# Nanobody variants against a putative Methanomethylovorans hydrolase

Target, a putative Zn-dependent hydrolase of the beta-lactamase fold: MNSKIIEGVEITWLENACFRLRGENVTIYLDPHGLSGNFPLEDMADIILLTSEHPRSFDPDSIRIVRNSNTTTLLPENITLQFRGDARRVEAGDELVDDLCIKGISIEVVPSYRPDATEGAGVGYIITIGGKRIYYAGFTGFIPEMQTISADIAMLQIGECTMNQEQATKAVSMISPQIVIPVYYKCADIPDANIAANIQTFKESVSTKVPHVEVLSFQEF

Starting nanobody (VHH): EVQLVESGGGVVQPGGSLRLSCAASGFSISIAVLYWYRQAAGIERELIASIQPDGVTQYVDSVKGRFTISRDNSENTMYLQMNSLRAEDTGLYYCAAELDDGYIFHSYWGQGTLVTVSS

Predicted complex (target, then binder):
């Protein structure tokens, strides 16, 4: 578990691609997955954002660990698990802003998909918290809709299953955030050393081709 | 029909004690995670205590050592013993339950009981 405070928001990596955002007295979990044990009550989710039905990111056991009766959950339409309580199905293009914001937090829902895959599309999110726009891309390839993303911090999937380092660097250039955070959803049969090397290559590519963007890595392999 | 009904709220002086009850009907509390929340005027509800089916309890720091959550499965009732009460403990107290059958998340809420700590 690695944690950093970035200008009024605390960003924490927990497991797999699961991240936690904390700011404005709100705790947000992104794709809870691979979690175990009991969490302190102070760390329970106010908001859970789910990007996809795929087991690499969707883990009901982890959702149970961090949710409570007061949690708001956003999930794509294609997740079949039934939720009682505050669960809201979303699709790309939805804007939960102003009067529709959740616990004071604005959330915009954006496309997330792999262009050549036959699996159903997921969603990505732009979260405005602590005065920062944070783009959480989910398990996505390099897609043209990234041209319309405006974010201070971009959390982008890096890896052979989605975007190679060249494509991810193009996405960084296109979005032009202040900070990019590489996010890796574990793919089967990829050694940890290769993942670490791919992240290092991505850091070097961004440093060379998009030098005004800082790469901030949280996950350990 | 599932119902949770709180009772035991009232007015108490600082340093005093109250015991809240949450009577459940329509399900067995023995299989549920049970919670107490409080809500002060003008702010969102705060989760303050939980008790698991196996009896494991958790508390937020602001109440730890002063509040004790417990349950009596035979009476299908949960309790919150509140000691050393302070002005900041004033608020509406809710009980809640979550039943986890592995496929559907079920959340139930009580109506709330008011606790006022004033001199």
């Amino acid at each position: 578990m690695n944690s950093k405070i970035i200008e009024g928001v605390e960003i924490t990596w927990l497991e797999n691609a699961c991240f936690r955002l904390r700011g404005e007295n709100v705790t947000i979990y992104l794709d809870p997955h691979g979690l175990s044990g009991n969490f302190p009550l102070e760390d329970m989710a106010d908001i859970i954002l789910l990007t996809s039905e795929h087991p690499r990111s969707f883990d009901p056991d982890s959702i149970r660990i961090v949710r409570n009766s007061n949690t708001t959950t956003l999930l794509p339409e294609n997740i079949t698990l039934q939720f009682r309580g505050d669960a809201r199905r979303v699709e790309a293009g939805d804007e939960l802003v102003d009067d529709l914001c959740i616990k004071g937090i604005s959330i915009e829902v954006v496309p997330s998909y792999r262009p050549d895959a036959t699996e159903g599309a997921g969603v990505g999110y732009i979260i405005t918290i602590g005065g920062k726009r944070i783009y959480y891309a989910g398990f996505t390839g390099f897609i043209p809709e990234m041209q319309t993303i405006s974010a201070d911090i971009a959390m982008l999937q890096i890896g052979e299953c989605t975007m190679n380092q060249e494509q991810a660097t193009k996405a960084v250039s296109m979005i032009s955030p202040q900070i990019v955070i590489p996010v890796y959803y574990k793919c089967a049969d990829i050694p940890d050393a290769n993942i670490a090397a791919n992240i290092q290559t991505f850091k070097e590519s961004v440093s060379t081709k998009v030098p005004h963007v800082e790469v901030l890595s949280f996950q350990e392999f | 029909e599932v119902q949770l009904v709180e009772s035991g709220g009232g007015v108490v002086q600082p340093g005093g004690s109250l015991r809240l009850s949450c009577a459940a009907s329509g399900f067995s509390i023995s299989i549920a995670v049970l919670y107490w929340y409080r809500q002060a005027a003008g702010i969102e509800r705060e989760l303050i205590a939980s008790i698991q089916p196996d009896g494991v309890t958790q508390y937020v720091d602001s109440v730890k050592g002063r509040f004790t959550i417990s349950r009596d499965n035979s009476e299908n009732t949960m309790y919150l013993q509140m000691n050393s009460l302070r002005a900041e403990d004033t608020g509406l107290y809710y009980c809640a339950a979550e039943l986890d059958d592995g496929y559907i998340f079920h959340s139930y809420w009580g109506q709330g009981t008011l606790v006022t700590v004033s001199s």

The target site included a patch around L41, a loop from R67 to N70, a helix carrying I63 and R64, and a strand from Q82 to R84. The nanobody's framework and CDR2 covered the patch, its Y35, Y37 and W109 met the loop, and its CDR3 reached across loop, helix and strand. Numbering is sequential along each chain, not by an antibody scheme.

Structures and effects were computed rather than measured, each effect resting on how a structure prediction model scored the interface. Each variant was made from, and compared with, the current lead, initially the starting design.

## CDR3 at the target loop and strand

E98D was predicted to improve binding and became the current lead. Both acids formed a salt bridge with target R67 and hydrogen bonds with the side chain and backbone of target S69. The shorter aspartate gave up contact with target N68, while binder Y35 reached target S69 and binder S107 gained a hydrogen bond to target R67. A shorter acid may have let its neighbours settle closer to the loop.

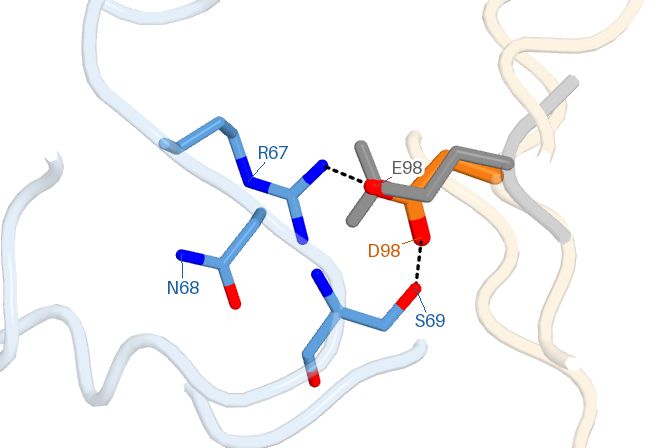
E98D, with the old side chain in gray, the new one in orange, and target R67, N68 and S69 in blue. Each close-up shows one of several predicted models, with close polar atoms joined by dashes; only those that persist from model to model count as bonds in the text.

D98S was expected to give a much weaker binder. Serine can form hydrogen bonds but has no charge to pair with target R67, so losing the salt bridge was a likely cause. The complex could not be modelled reliably, leaving the new contacts unknown.

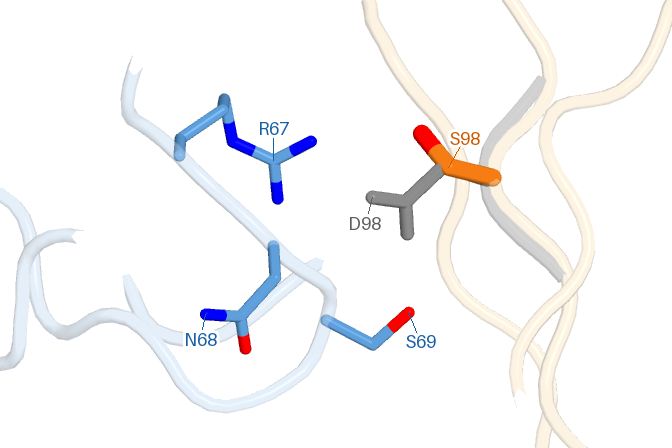
D98S beside target R67, N68 and S69.

Y103G left predicted binding about the same and was not kept. Tyrosine and glycine alike only grazed target Q82, which suggested that the ring contributed little in this lead.

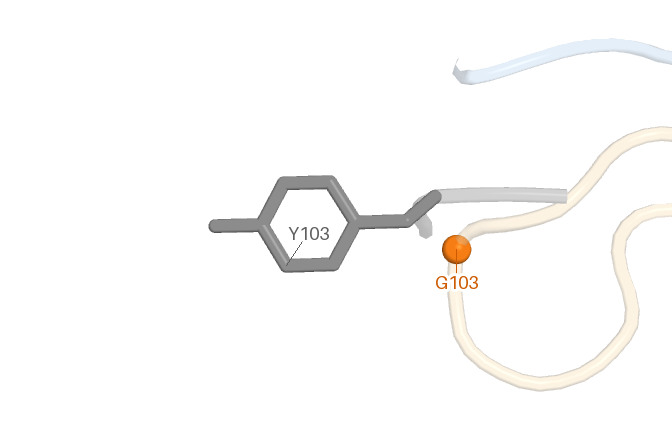
Y103G, with no target residue close enough to be drawn.

D98T was predicted to impair binding severely, and no dependable binding mode emerged. Threonine is close to aspartate in size, but neutral and branched. As with serine, a hydroxyl seemed a poor substitute for a carboxylate that engaged both target R67 and S69.

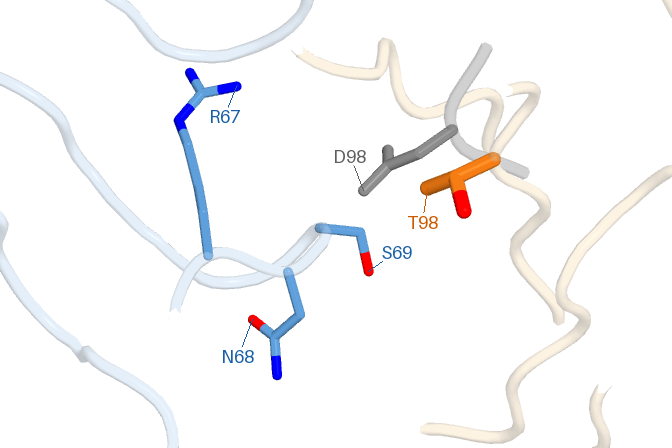
D98T with target R67, N68 and S69.

## Contacts at target N68 and R64

Y35H, in CDR1, made little difference to expected binding, and the lead kept its tyrosine. That ring had rested against target N68 and S69, which the smaller histidine hardly reached. Binder D98 gained contact with target N68 and binder S107 a backbone hydrogen bond with target R84, while binder V60 and D61 let go of target E42. These shifts may have cancelled out.

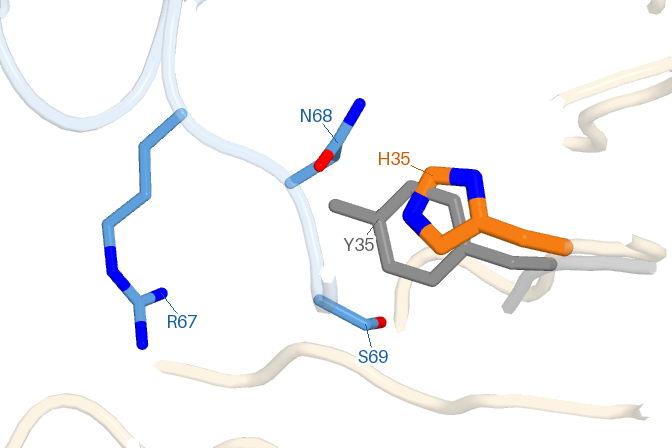
Y35H near target R67, N68 and S69.

With D100E, predicted binding was essentially unchanged, so aspartate stayed. Glutamate lost the close packing against target R64 but preserved the salt bridge to it. A backbone hydrogen bond with target R84 passed from binder F105 to I104, which also bonded to target Q82. The length of the acid appeared to matter less here than at binder position 98.

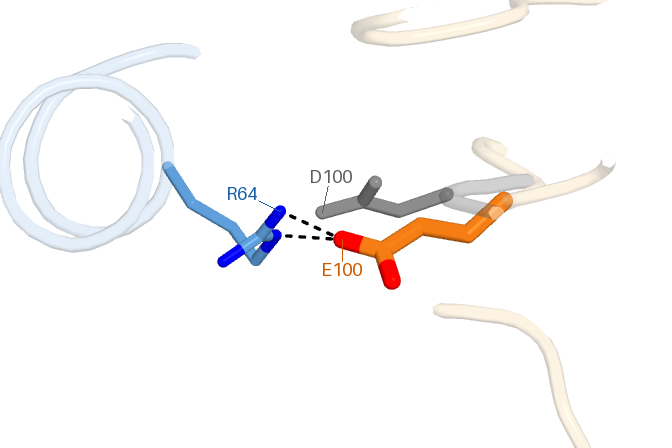
D100E and target R64.

## CDR3 between target R67 and R84

S107F was predicted to weaken binding greatly. The binder's serine had hydrogen bonded to target R67 and sat against target S69. Phenylalanine removes the hydroxyl and may have crowded the loop, although the modelled complex was too uncertain to show this.

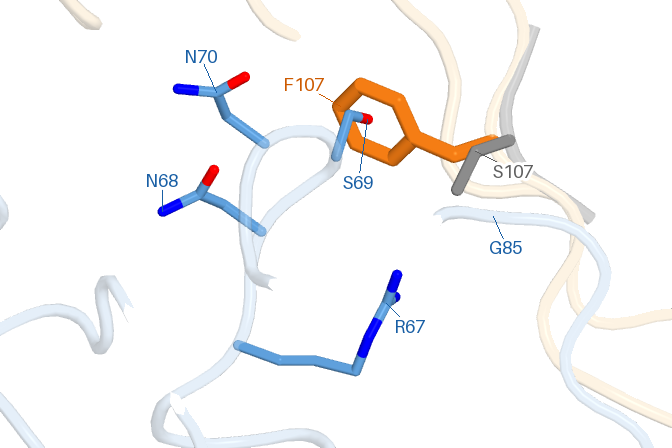
S107F among target R67, N68, S69, N70 and G85.

D98Y was expected to be a far weaker binder, and it could not be placed on the target with confidence. A bulky, neutral ring replaced the compact acid that had held target R67 and S69. Since small neutral residues also fared badly, the missing charge was the simplest shared explanation.

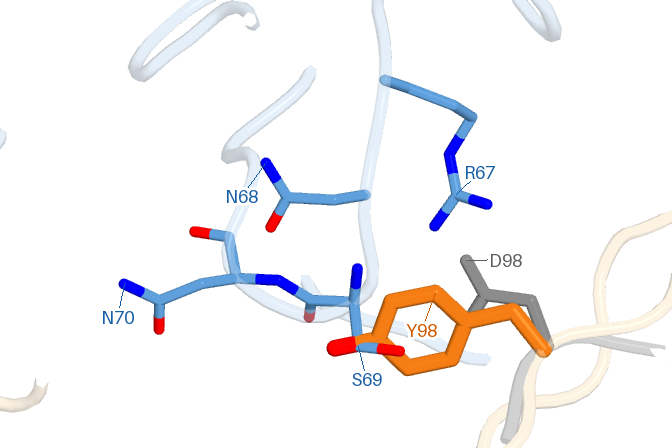
D98Y beside target R67, N68, S69 and N70.

I104F had no appreciable effect on predicted binding and was not carried forward. Isoleucine had touched target Q82 and R84, whereas phenylalanine touched only Q82. The larger hydrophobic group apparently found nothing more to grip along the strand.

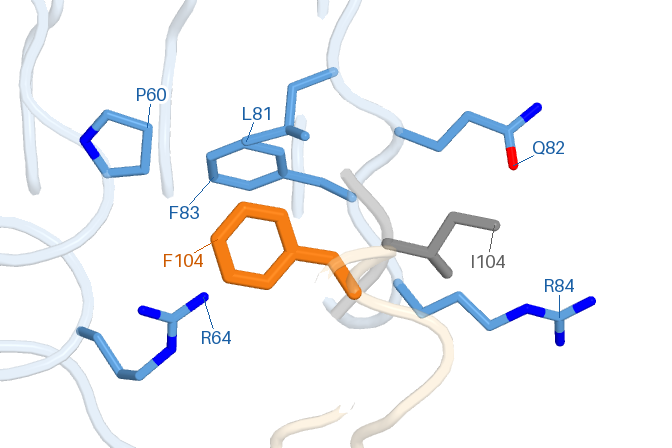
I104F with target P60, R64 and L81 to R84.

S107G sharply impaired predicted binding and yielded no trustworthy model of the complex. Glycine cannot crowd the site, but like phenylalanine it lacks the hydroxyl that bonded to target R67. Together the two mutations pointed to that bond as important, though glycine's flexibility may also have loosened CDR3.

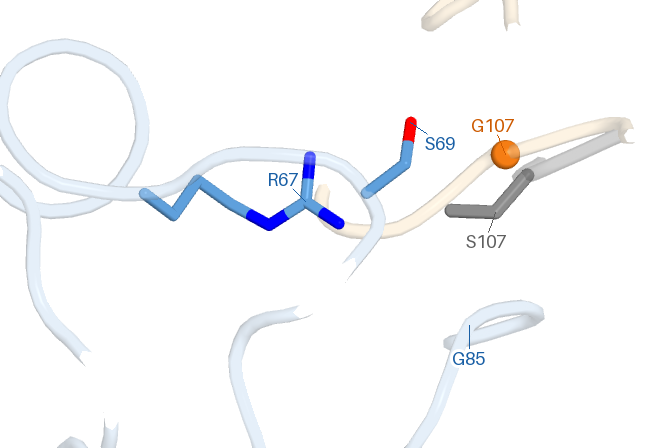
S107G near target R67, S69 and G85.

For F105Q, the prediction was a much weaker binder. Phenylalanine had lain against target R67 and F83 while its backbone hydrogen bonded to that of target R84. Glutamine's contacts could not be assigned reliably, but a flexible, polar amide would probably replace little of the ring's flat, nonpolar surface.

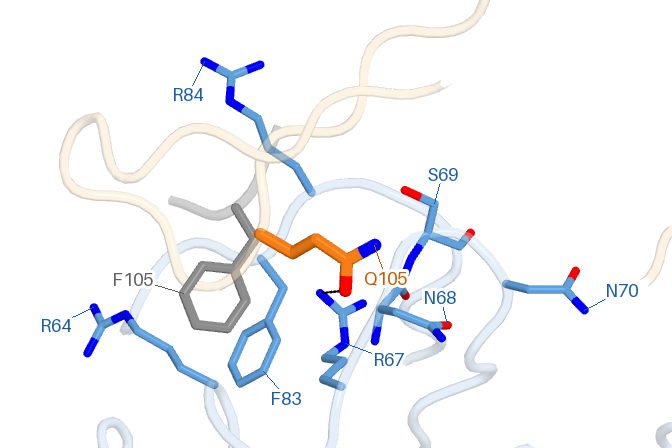
F105Q with target R64, R67 to N70, F83 and R84.

## CDR2 at the target L41 patch

S50I was predicted to impair binding. Serine had only brushed target L41, and isoleucine settled against both L41 and M44, seemingly a good hydrophobic match. However, binder V60 and D61 lost their contacts with target E42, and binder D98 lost a hydrogen bond to target S69. The added bulk may have nudged the nanobody away from more useful interactions.

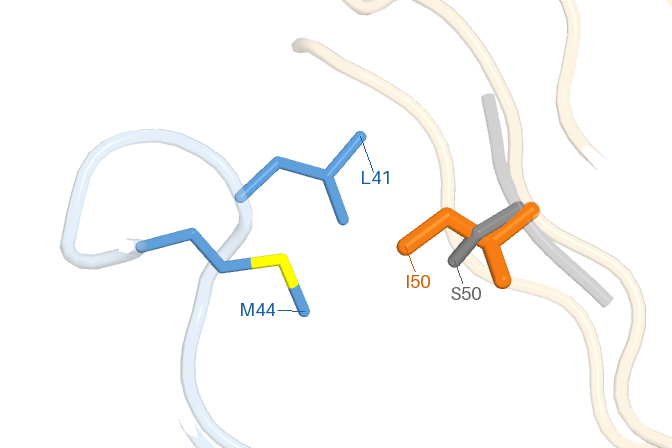
S50I beside target L41 and M44.

## CDR3 along the target strand and helix

H106S was predicted to improve binding greatly, making E98D+H106S the current lead. Histidine and serine both contacted target R84, so the local contacts did not explain the gain. Elsewhere, binder R45 gained a hydrogen bond to target N70, and binder Y103 and I104 reached target F83 and F58, respectively. The contacts with target E42 were lost, as was the packing of binder D98 against target S69. A smaller side chain may have allowed CDR3 to seat more comfortably along the strand.

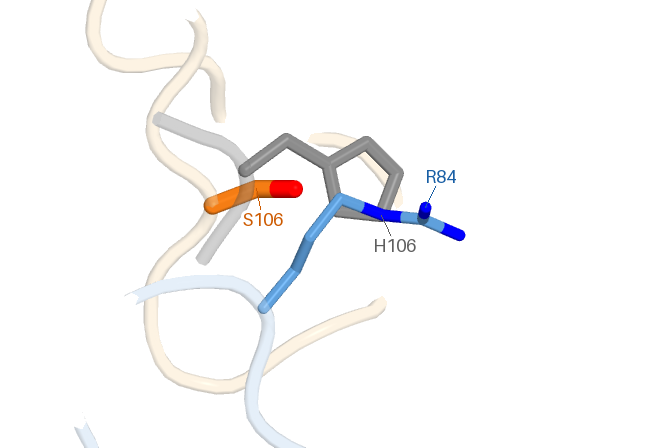
H106S and target R84.

F105E was expected to bind far more weakly than this lead, in which the ring was surrounded by target I63, R67, T73, F83, R84 and A87. Glutamate formed a salt bridge with R67 and a hydrogen bond to T73 but no longer packed against I63, R84 or A87. Binder I104 also lost its hydrogen bond to target R64, and binder S107 and Y108 lost contacts with target R84. The new ion pair probably could not repay the cost of putting a charge in a partly nonpolar pocket.

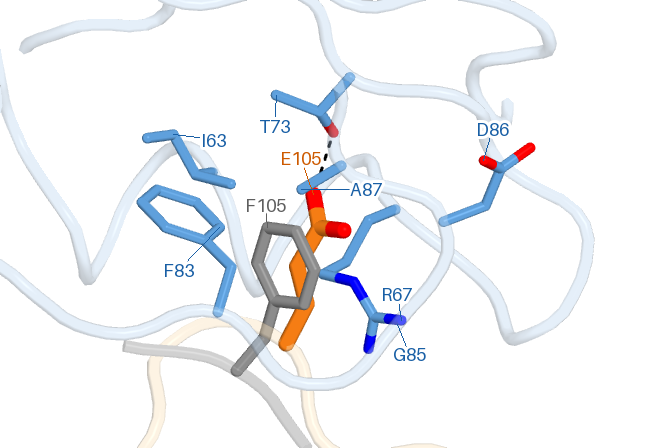
F105E among target I63, R67, T73, F83 and G85 to A87.

F105H gave a weaker predicted binder. Histidine contacted target I63, L81 and F83 and made backbone hydrogen bonds with target Q82 and R84, but no longer lay against target R67, T73 or A87. Binder D100 gained a salt bridge with target R67, while binder Y103 lost contacts along the strand. The penalty was milder than with glutamine or glutamate, consistent with a polar ring doing part of phenylalanine's job.

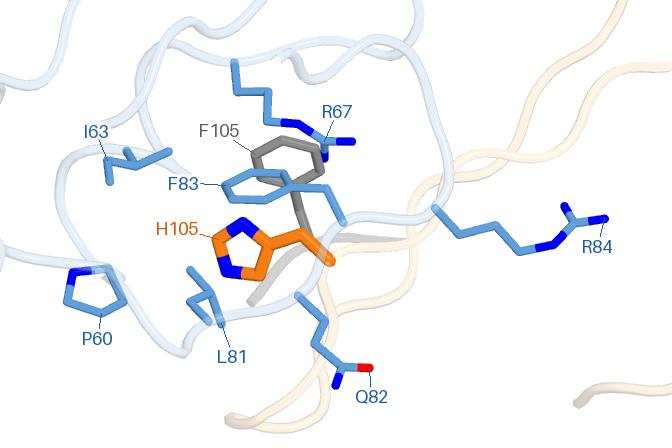
F105H with target P60, I63, R67 and L81 to R84.

I104T was expected to be a stronger binder and was kept. Isoleucine had touched target F58, P60, L81 and F83, with hydrogen bonds from its backbone to target R64 and Q82. Threonine simply rested against Q82 and F83. Binder D100 regained its salt bridge with target R64 and binder D98 engaged target S69 more fully, although binder R45 and Y103 lost contacts. The smaller, more polar residue may have traded hydrophobic contact for better placement of the two acids.

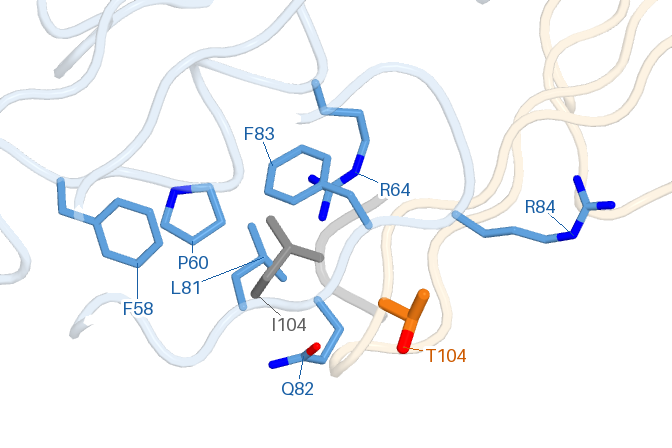
I104T with target F58, P60, R64 and L81 to R84.

## The whole interface

The best design overall was E98D+H106S+I104T. It was predicted to bind far more strongly than the start, and its interface was modelled with confidence.

Final sequence: EVQLVESGGGVVQPGGSLRLSCAASGFSISIAVLYWYRQAAGIERELIASIQPDGVTQYVDSVKGRFTISRDNSENTMYLQMNSLRAEDTGLYYCAADLDDGYTFSSYWGQGTLVTVSS

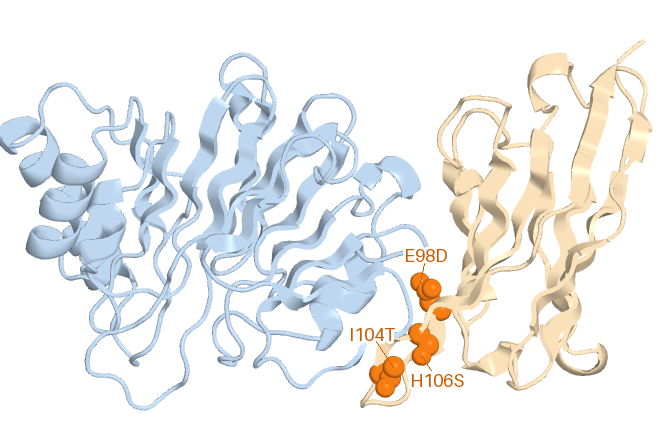
The final complex, with the target in pale blue, the binder in pale orange and the mutated side chains as orange spheres.

The predictions favored a binder anchored by three CDR3 side chains around target R67: a short acid at 98 for the salt bridge, a serine at 107 for the hydrogen bond, and a nonpolar aromatic ring at 105 that also met target I63 and F83. They preferred small polar residues on either side of that ring, threonine at 104 and serine at 106, where the CDR3 backbone paired with the target strand. Either acid at binder position 100 suited target R64, and the mutations tried at 35 and 103 were tolerated. Binder Y37 and W109 on the target loop, and L47, Q58 and V60 on the patch, completed the interface but were not varied.

The predictions argued against removing the charge at binder position 98, replacing the serine at 107 with glycine or a bulky ring, putting a polar or charged residue at 105, or adding hydrophobic bulk at 50.